User: The target is an anti-sigma factor antagonist from unclassified Acidobacteriota.

Target sequence: MSAPLLIRLRSAGDVTILELSGHLVFDEGDRAFREQVTSLVSAGRNRLIVDLKNVSYMDSGGVGGLVAMFLHVVKRGGRLKLLCPSERACRVLTMTQLMSVFEVFPTEEQAIASFGLPAATAAALPMKPGKPIGA

Starting binder sequence: MNKEERKEKELEELVRKFVEFLKKAVERGEDVDKEEIESSLDEIFKLFEEQEAEEREEERKRKRR

Co-folded model of the target and the binder:
Amino acid sequence: MSAPLLIRLRSAGDVTILELSGHLVFDEGDRAFREQVTSLVSAGRNRLIVDLKNVSYMDSGGVGGLVAMFLHVVKRGGRLKLLCPSERACRVLTMTQLMSVFEVFPTEEQAIASFGLPAATAAALPMKPGKPIGA
Amino acid sequence: MNKEERKEKELEELVRKFVEFLKKAVERGEDVDKEEIESSLDEIFKLFEEQEAEEREEERKRKRR
Repeated sequence: MSAPLLIRLRSAGDVTILELSGHLVFDEGDRAFREQVTSLVSAGRNRLIVDLKNVSYMDSGGVGGLVAMFLHVVKRGGRLKLLCPSERACRVLTMTQLMSVFEVFPTEEQAIASFGLPAATAAALPMKPGKPIGA
Repeated sequence: MNKEERKEKELEELVRKFVEFLKKAVERGEDVDKEEIESSLDEIFKLFEEQEAEEREEERKRKRR
């Protein structure tokens, strides 16, 4: 019997942080995670950070659940991003090259900031159709 | 081309196709059944574990020589 997955929720404004601890593996942990994400999205919270700091093991079922929930959130106009403090801690993401699909951050501050900062580099064209008040 | 090189290229291709599939699903705003995702990942995990096991066995053989 594998260790249970524990999920703690925190919020920073309209961003919800899911702190996972234990094993994200087929069936019990994976199901608990998927149920939590689905519930949050149904409640209108679709800006999510999944904190993998304390996840000690993931199998293909657990990673599959993570990917499925990412797609589920994106389909509903949201974003599910990952907080992973080191590649060693999240070796599975490196092995599967999922780092190129997810937005992955090494710190919670960076992950939260990513939701509050629009893509500033996309505005590299200095076009000002009108002068902003207070600039 | 030897067997190890062929397996390595097979793994790389599987991972590449998986990631491209996911990027298309993101682009189109599509859900995908978890079982379909898991099936692809099972194959990738299996090949990766086989590659690691073969590397450790070869390392043991070299040390005994």

All structures and binding outcomes here are computational predictions, and none has been measured.

How would you describe the impact of the binder mutation L41->T on binding?

Expert: Strongly negative, by prediction. L41, in the binder's second helix, rests against the target's S60, V63 and T96. With threonine, the complex cannot be modelled reliably. The shorter, more polar side chain probably leaves this patch poorly filled. The starting binder remains the template, the best design so far.

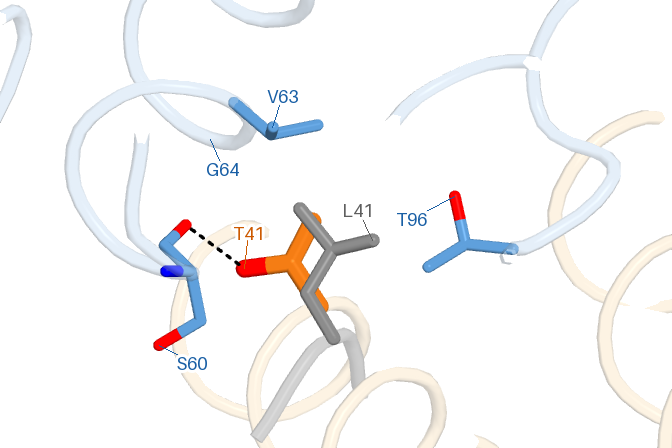
L41->T near target S60, V63, G64 and T96, with the old side chain in gray, the new one in orange and target residues in blue. Each close-up shows one of several predicted models, with close polar atoms joined by dashes; the text counts only contacts that most of the models share.

User: Do E38->K and F48->I together push affinity up or down?

Expert: Neither direction, the predictions suggest. Both sit in the second helix. Lysine keeps the glutamate's contact with target G61 and also reaches target F26, while isoleucine keeps M95 but gives up R91. Binder L22, K34 and F45 also lose contact with target V101, G64 and M95, respectively. Gains and losses may cancel, and the template stays.

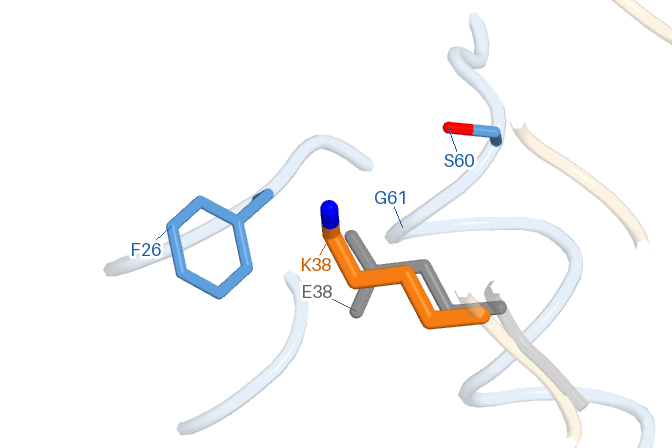
E38->K beside target F26, S60 and G61.

User: Classify the effect of F48->I alone: enhancing, neutral or detrimental?

Expert: Neutral, as modelled. The phenylalanine lies against target R91 and M95, whereas isoleucine meets only M95, and binder F45 slips off that methionine. A smaller hydrophobic group seems sufficient here, but the mutation is not kept.

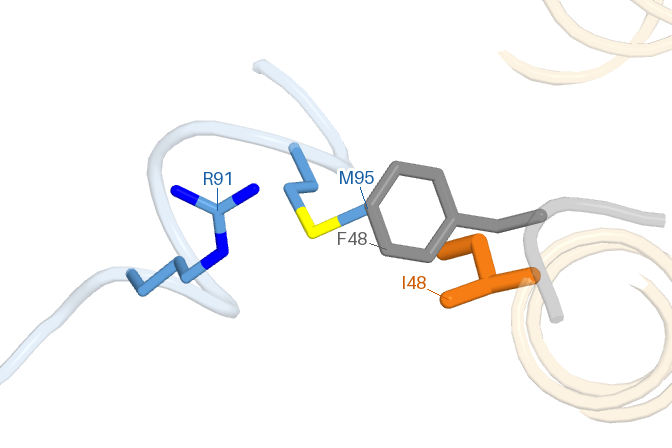
F48->I beside target R91 and M95.

User: Is D31->Q a gain or a loss for binding?

Expert: A predicted loss. D31, in the loop between the binder's helices, forms a salt bridge with target K75. The glutamine design has no dependable bound structure, but removing the negative charge is a plausible cause. D31 stays.

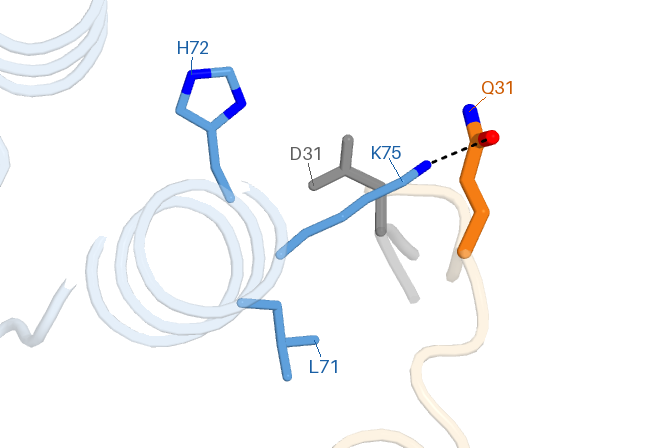
D31->Q near target L71, H72 and K75.

User: Would F18->Y, L22->Y and K34->R strengthen the binder's grip?

Expert: No, they are expected to weaken it greatly. In the first helix, F18 covers target L98, and L22 covers V67 and V101. In the second, K34 pairs with target D30 and hydrogen-bonds to the G61 backbone, but lies near the like-charged target R34. No trustworthy complex emerges for this design. Tyrosine hydroxyls may suit the hydrophobic surface poorly, or arginine may crowd its site. The mutations cannot be judged separately, and all are dropped.

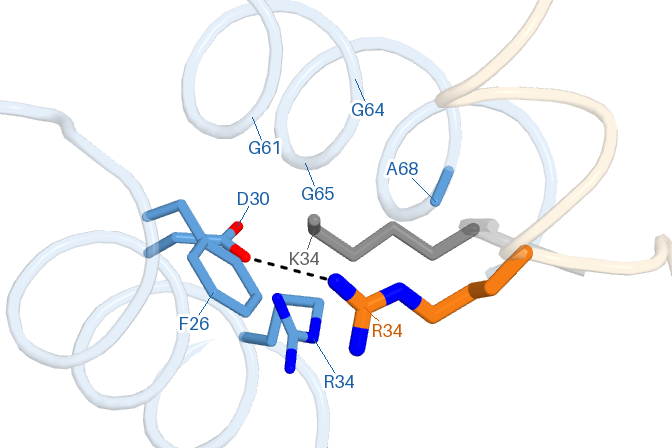
K34->R among target F26, D30, R34, G61, G64, G65 and A68.

User: Does L41->K help or hurt?

Expert: It hurts badly in the prediction. The leucine's fit against target S60, V63 and T96 gives way to an uncertain binding arrangement. Lysine has length but brings a charge that is costly to bury. Taken with the threonine result, this suggests the site needs a nonpolar side chain, so L41 remains.

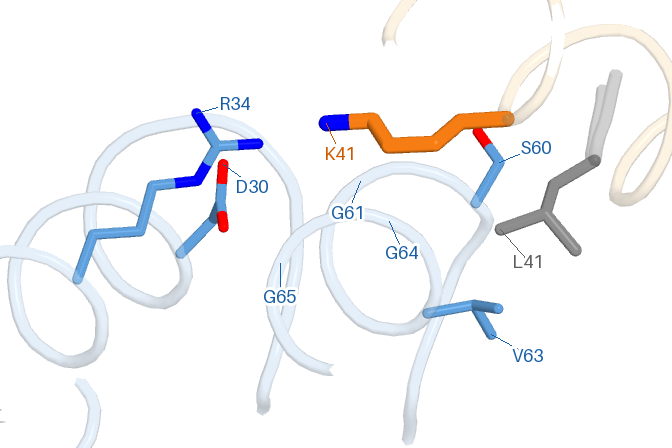
L41->K with target D30, R34, S60, G61, V63, G64 and G65.

User: What impact does E52->F have?

Expert: Negative, most likely. E52, far along the second helix, makes a salt bridge with target R91. Phenylalanine cannot form that pair and may leave a hydrophobic ring exposed to water. The modelled complex is too uncertain to tell which matters, and the template is unchanged.

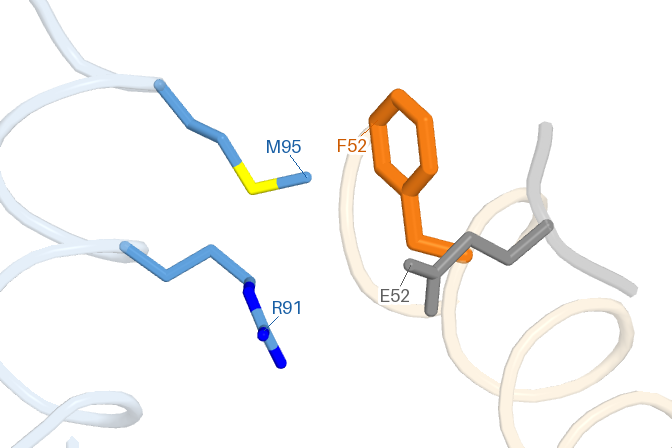
E52->F near target R91 and M95.

User: Which way do V26->A and D31->E move affinity?

Expert: Up, according to the predictions. Late in the first helix, alanine touches target F70 just as valine does. In the loop, glutamate retains the salt bridge to target K75, adds one to R76 and hydrogen-bonds to H72. The same charge on a longer side chain seems to suit this basic patch, although the alanine may contribute too. Both mutations enter the template.

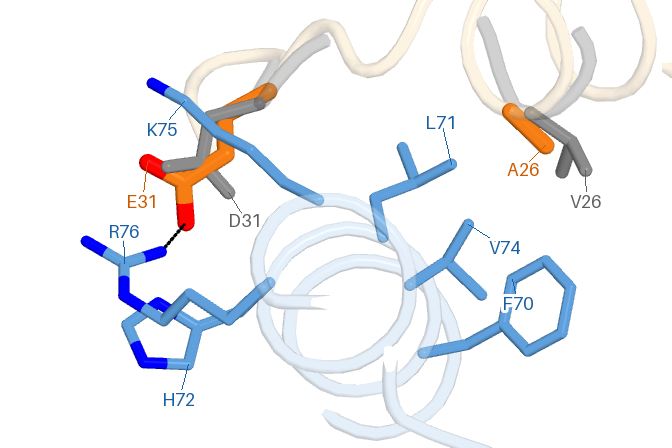
D31->E and V26->A with target F70, L71, H72, V74, K75 and R76.

User: On this template, are E38->K and F48->I enhancing, neutral or detrimental?

Expert: Computed to be neutral. K38 again adds target F26 to its G61 contact, and I48 holds M95 without R91. Meanwhile, binder K34 loses its salt bridge to target D30 and its hydrogen bond to the G61 backbone, which may offset the new packing. Neither mutation is adopted.

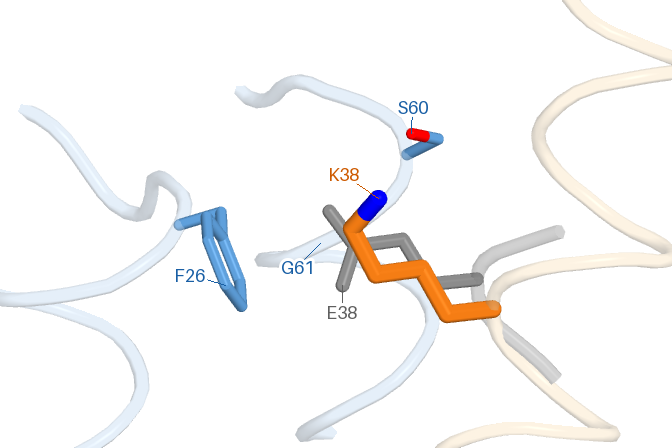
E38->K next to target F26, S60 and G61.

User: Does F45->Y count as a gain or a loss?

Expert: Seemingly a loss, going by the model. F45, in the second helix, nestles among target D59, S60, V92 and M95. Tyrosine hydrogen-bonds to the M58 backbone and keeps D59 and V92, but loses S60 and M95. Accommodating the hydroxyl may shift the ring at a cost the new bond does not repay. F45 stays.

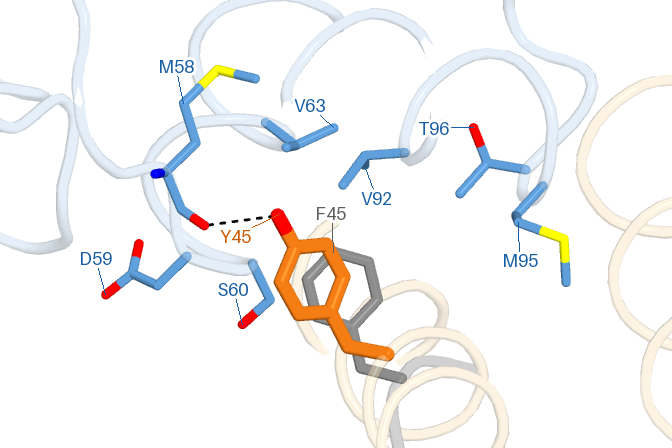
F45->Y among target M58, D59, S60, V63, V92, M95 and T96.

User: Would V15->I, K34->F and E38->K tighten the grip?

Expert: Yes, they are predicted to strengthen it. Replacing K34 sacrifices its bonds to target D30 and the G61 backbone, but removes a positive charge beside target R34. The new ring spreads over target F26, R34, G61, G64, G65 and A68, where the glycines leave room for a flat group. K38 also reaches target F26, while I15, in the first helix, keeps Q97 and loses T96.

Elsewhere, binder K23 gains a hydrogen bond to target S100, F45 leaves M95, and E52 loses its R91 salt bridge. The ring is an appealing explanation, but no design isolates it. All three mutations join the template.

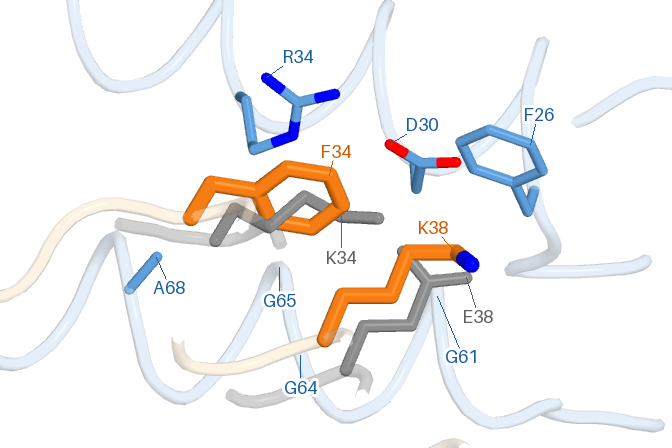
K34->F and E38->K with target F26, D30, R34, G61, G64, G65 and A68.

User: Does K38->S help or hurt?

Expert: It is predicted to hurt. The lysine stretches across target F26 and G61, whereas serine only grazes S60 and G61. The long hydrocarbon portion of lysine probably supplies useful packing, so K38 is retained.

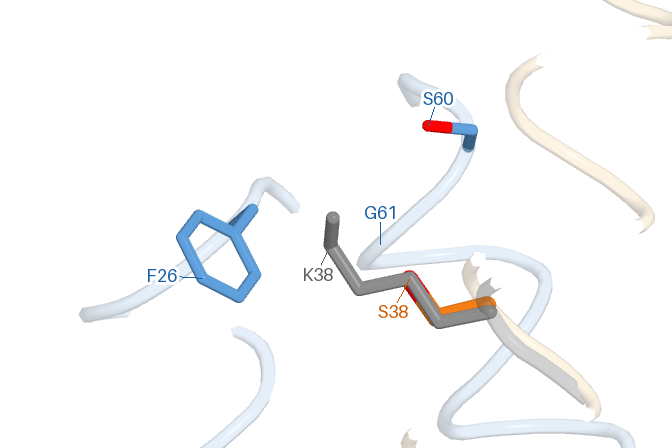
K38->S beside target F26, S60 and G61.

User: How would you describe the impact of V32->L, F48->A and R65->A?

Expert: Negligible, most likely. In the loop, leucine meets target L71 as valine does. A48 hardly reaches target M95, but binder F45 regains that contact, perhaps compensating. Position 65, at the binder's tail, has no lasting contact either way, and K23 loses its hydrogen bond to target S100. The template stands.

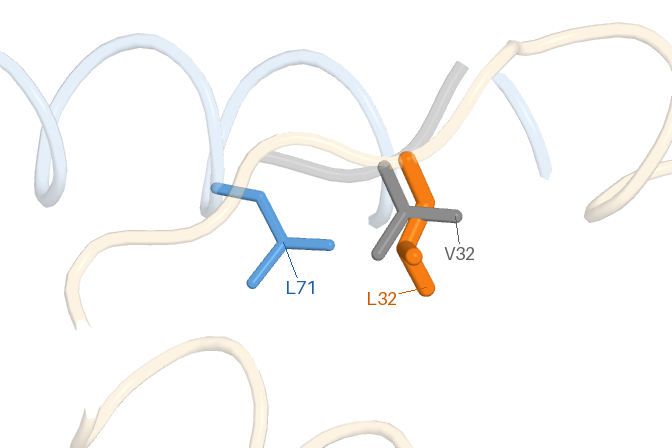
V32->L beside target L71.

User: Do K23->L and L41->K raise or lower affinity?

Expert: They lower it sharply, by prediction. In the template, K23 lies along target S100 and V101 and hydrogen-bonds to S100, while L41 covers S60 and V63. The design cannot be placed on the target with any certainty. L41->K is very damaging alone and could explain this, so little can be said about K23->L. Neither is kept.

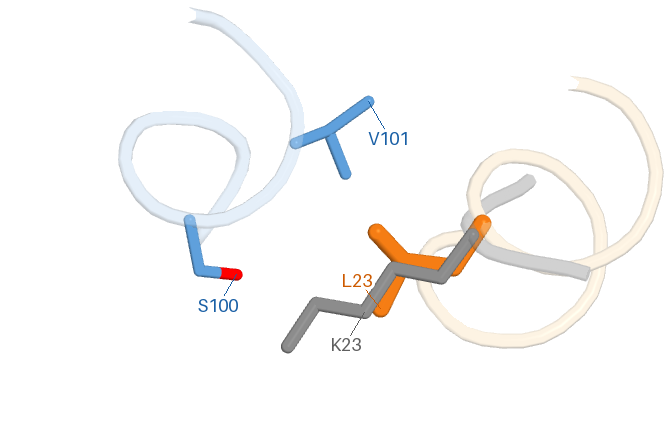
K23->L near target S100 and V101, with the variant laid onto the template's pose.

User: Classify L22->V, K24->R and F45->M: enhancing, neutral or detrimental?

Expert: Neutral in the models. V22 touches target V67 and V101, where this template's leucine touches only V67, and binder F18 picks up L98. Position 24, in the first helix, makes no consistent contact with either side chain. M45 keeps target D59 and S60 but loses T96. These hydrophobic swaps seem tolerated as a set, and the template is unchanged.

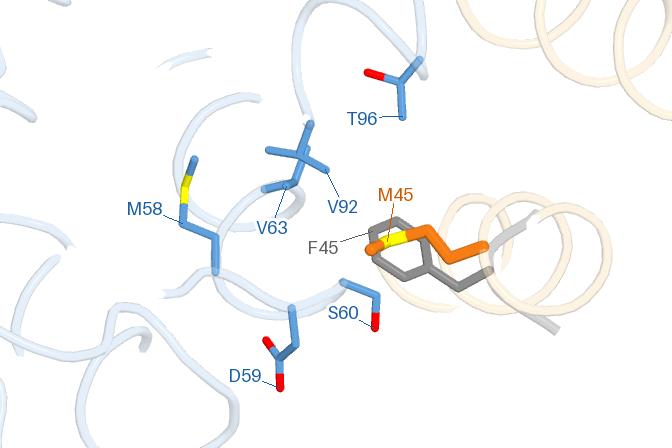
F45->M among target M58, D59, S60, V63, V92 and T96.

User: Is F48->I alone a gain or a loss on the current template?

Expert: A predicted gain, and it is kept. Both side chains touch target M95, and with isoleucine, binder F45 also reaches V92. The same mutation is neutral on the starting binder, where it costs an R91 contact that this template already lacks. The smaller residue may let F45 settle better, though the contacts only partly explain the gain.

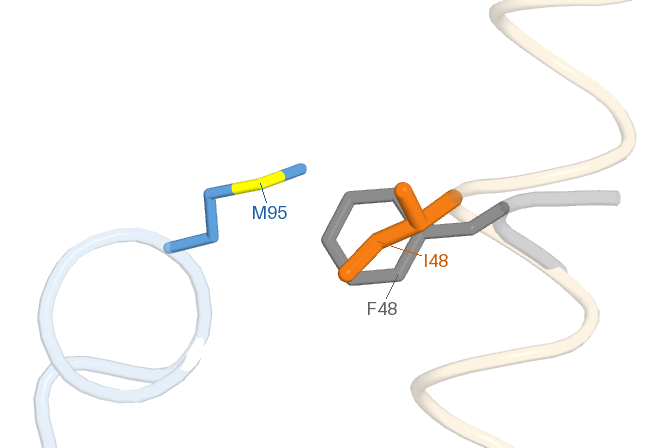
F48->I beside target M95.

User: Which design is best overall, and what does this target want from a binder?

Expert: The best carries V15->I, V26->A, D31->E, K34->F, E38->K and F48->I. Its interface is modelled with confidence, and it is predicted to bind far better than the starting binder.

Final sequence: MNKEERKEKELEELIRKFVEFLKKAAERGEEVDFEEIKSSLDEIFKLIEEQEAEEREEERKRKRR

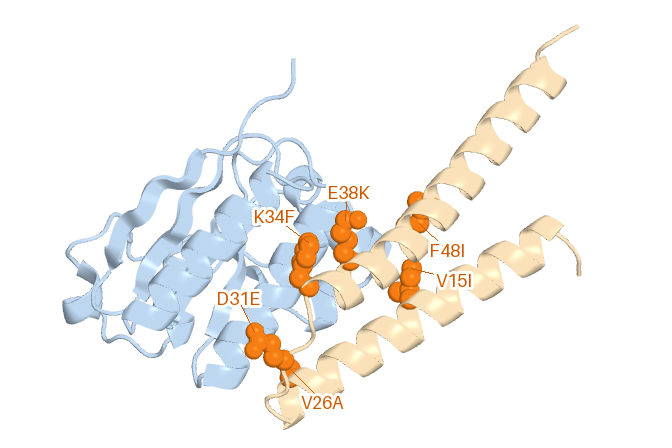
The whole final complex, with the target in pale blue, the binder in pale orange and side chains that differ from the start as orange spheres.

The predictions favor a largely hydrophobic face on the binder's second helix. Leucine at 41 covers target S60 and V63, I37 lies over G64, V67 and A68, and phenylalanine at 45 fits among D59, S60, V63 and V92. A moderately sized nonpolar residue at 48 suits M95. Near target F26 and the glycines, the favored combination is an aromatic ring at binder position 34 and a long lysine at 38.

On the first helix, binder I15, F18, L22 and A26 provide nonpolar cover for target T96, L98, V67, V101 and F70. Polar contacts complete the interface: binder K23 bonds to target S100, D42 bonds to S60, and an acid at 31, glutamate in the best design, engages the patch formed by H72, K75 and R76.

The predictions argue most strongly against threonine or lysine at binder position 41, and against combining tyrosines at 18 and 22 with arginine at 34. They also disfavor glutamine at 31, serine at 38, tyrosine at 45 and phenylalanine at 52, even though the salt bridge from E52 appears dispensable.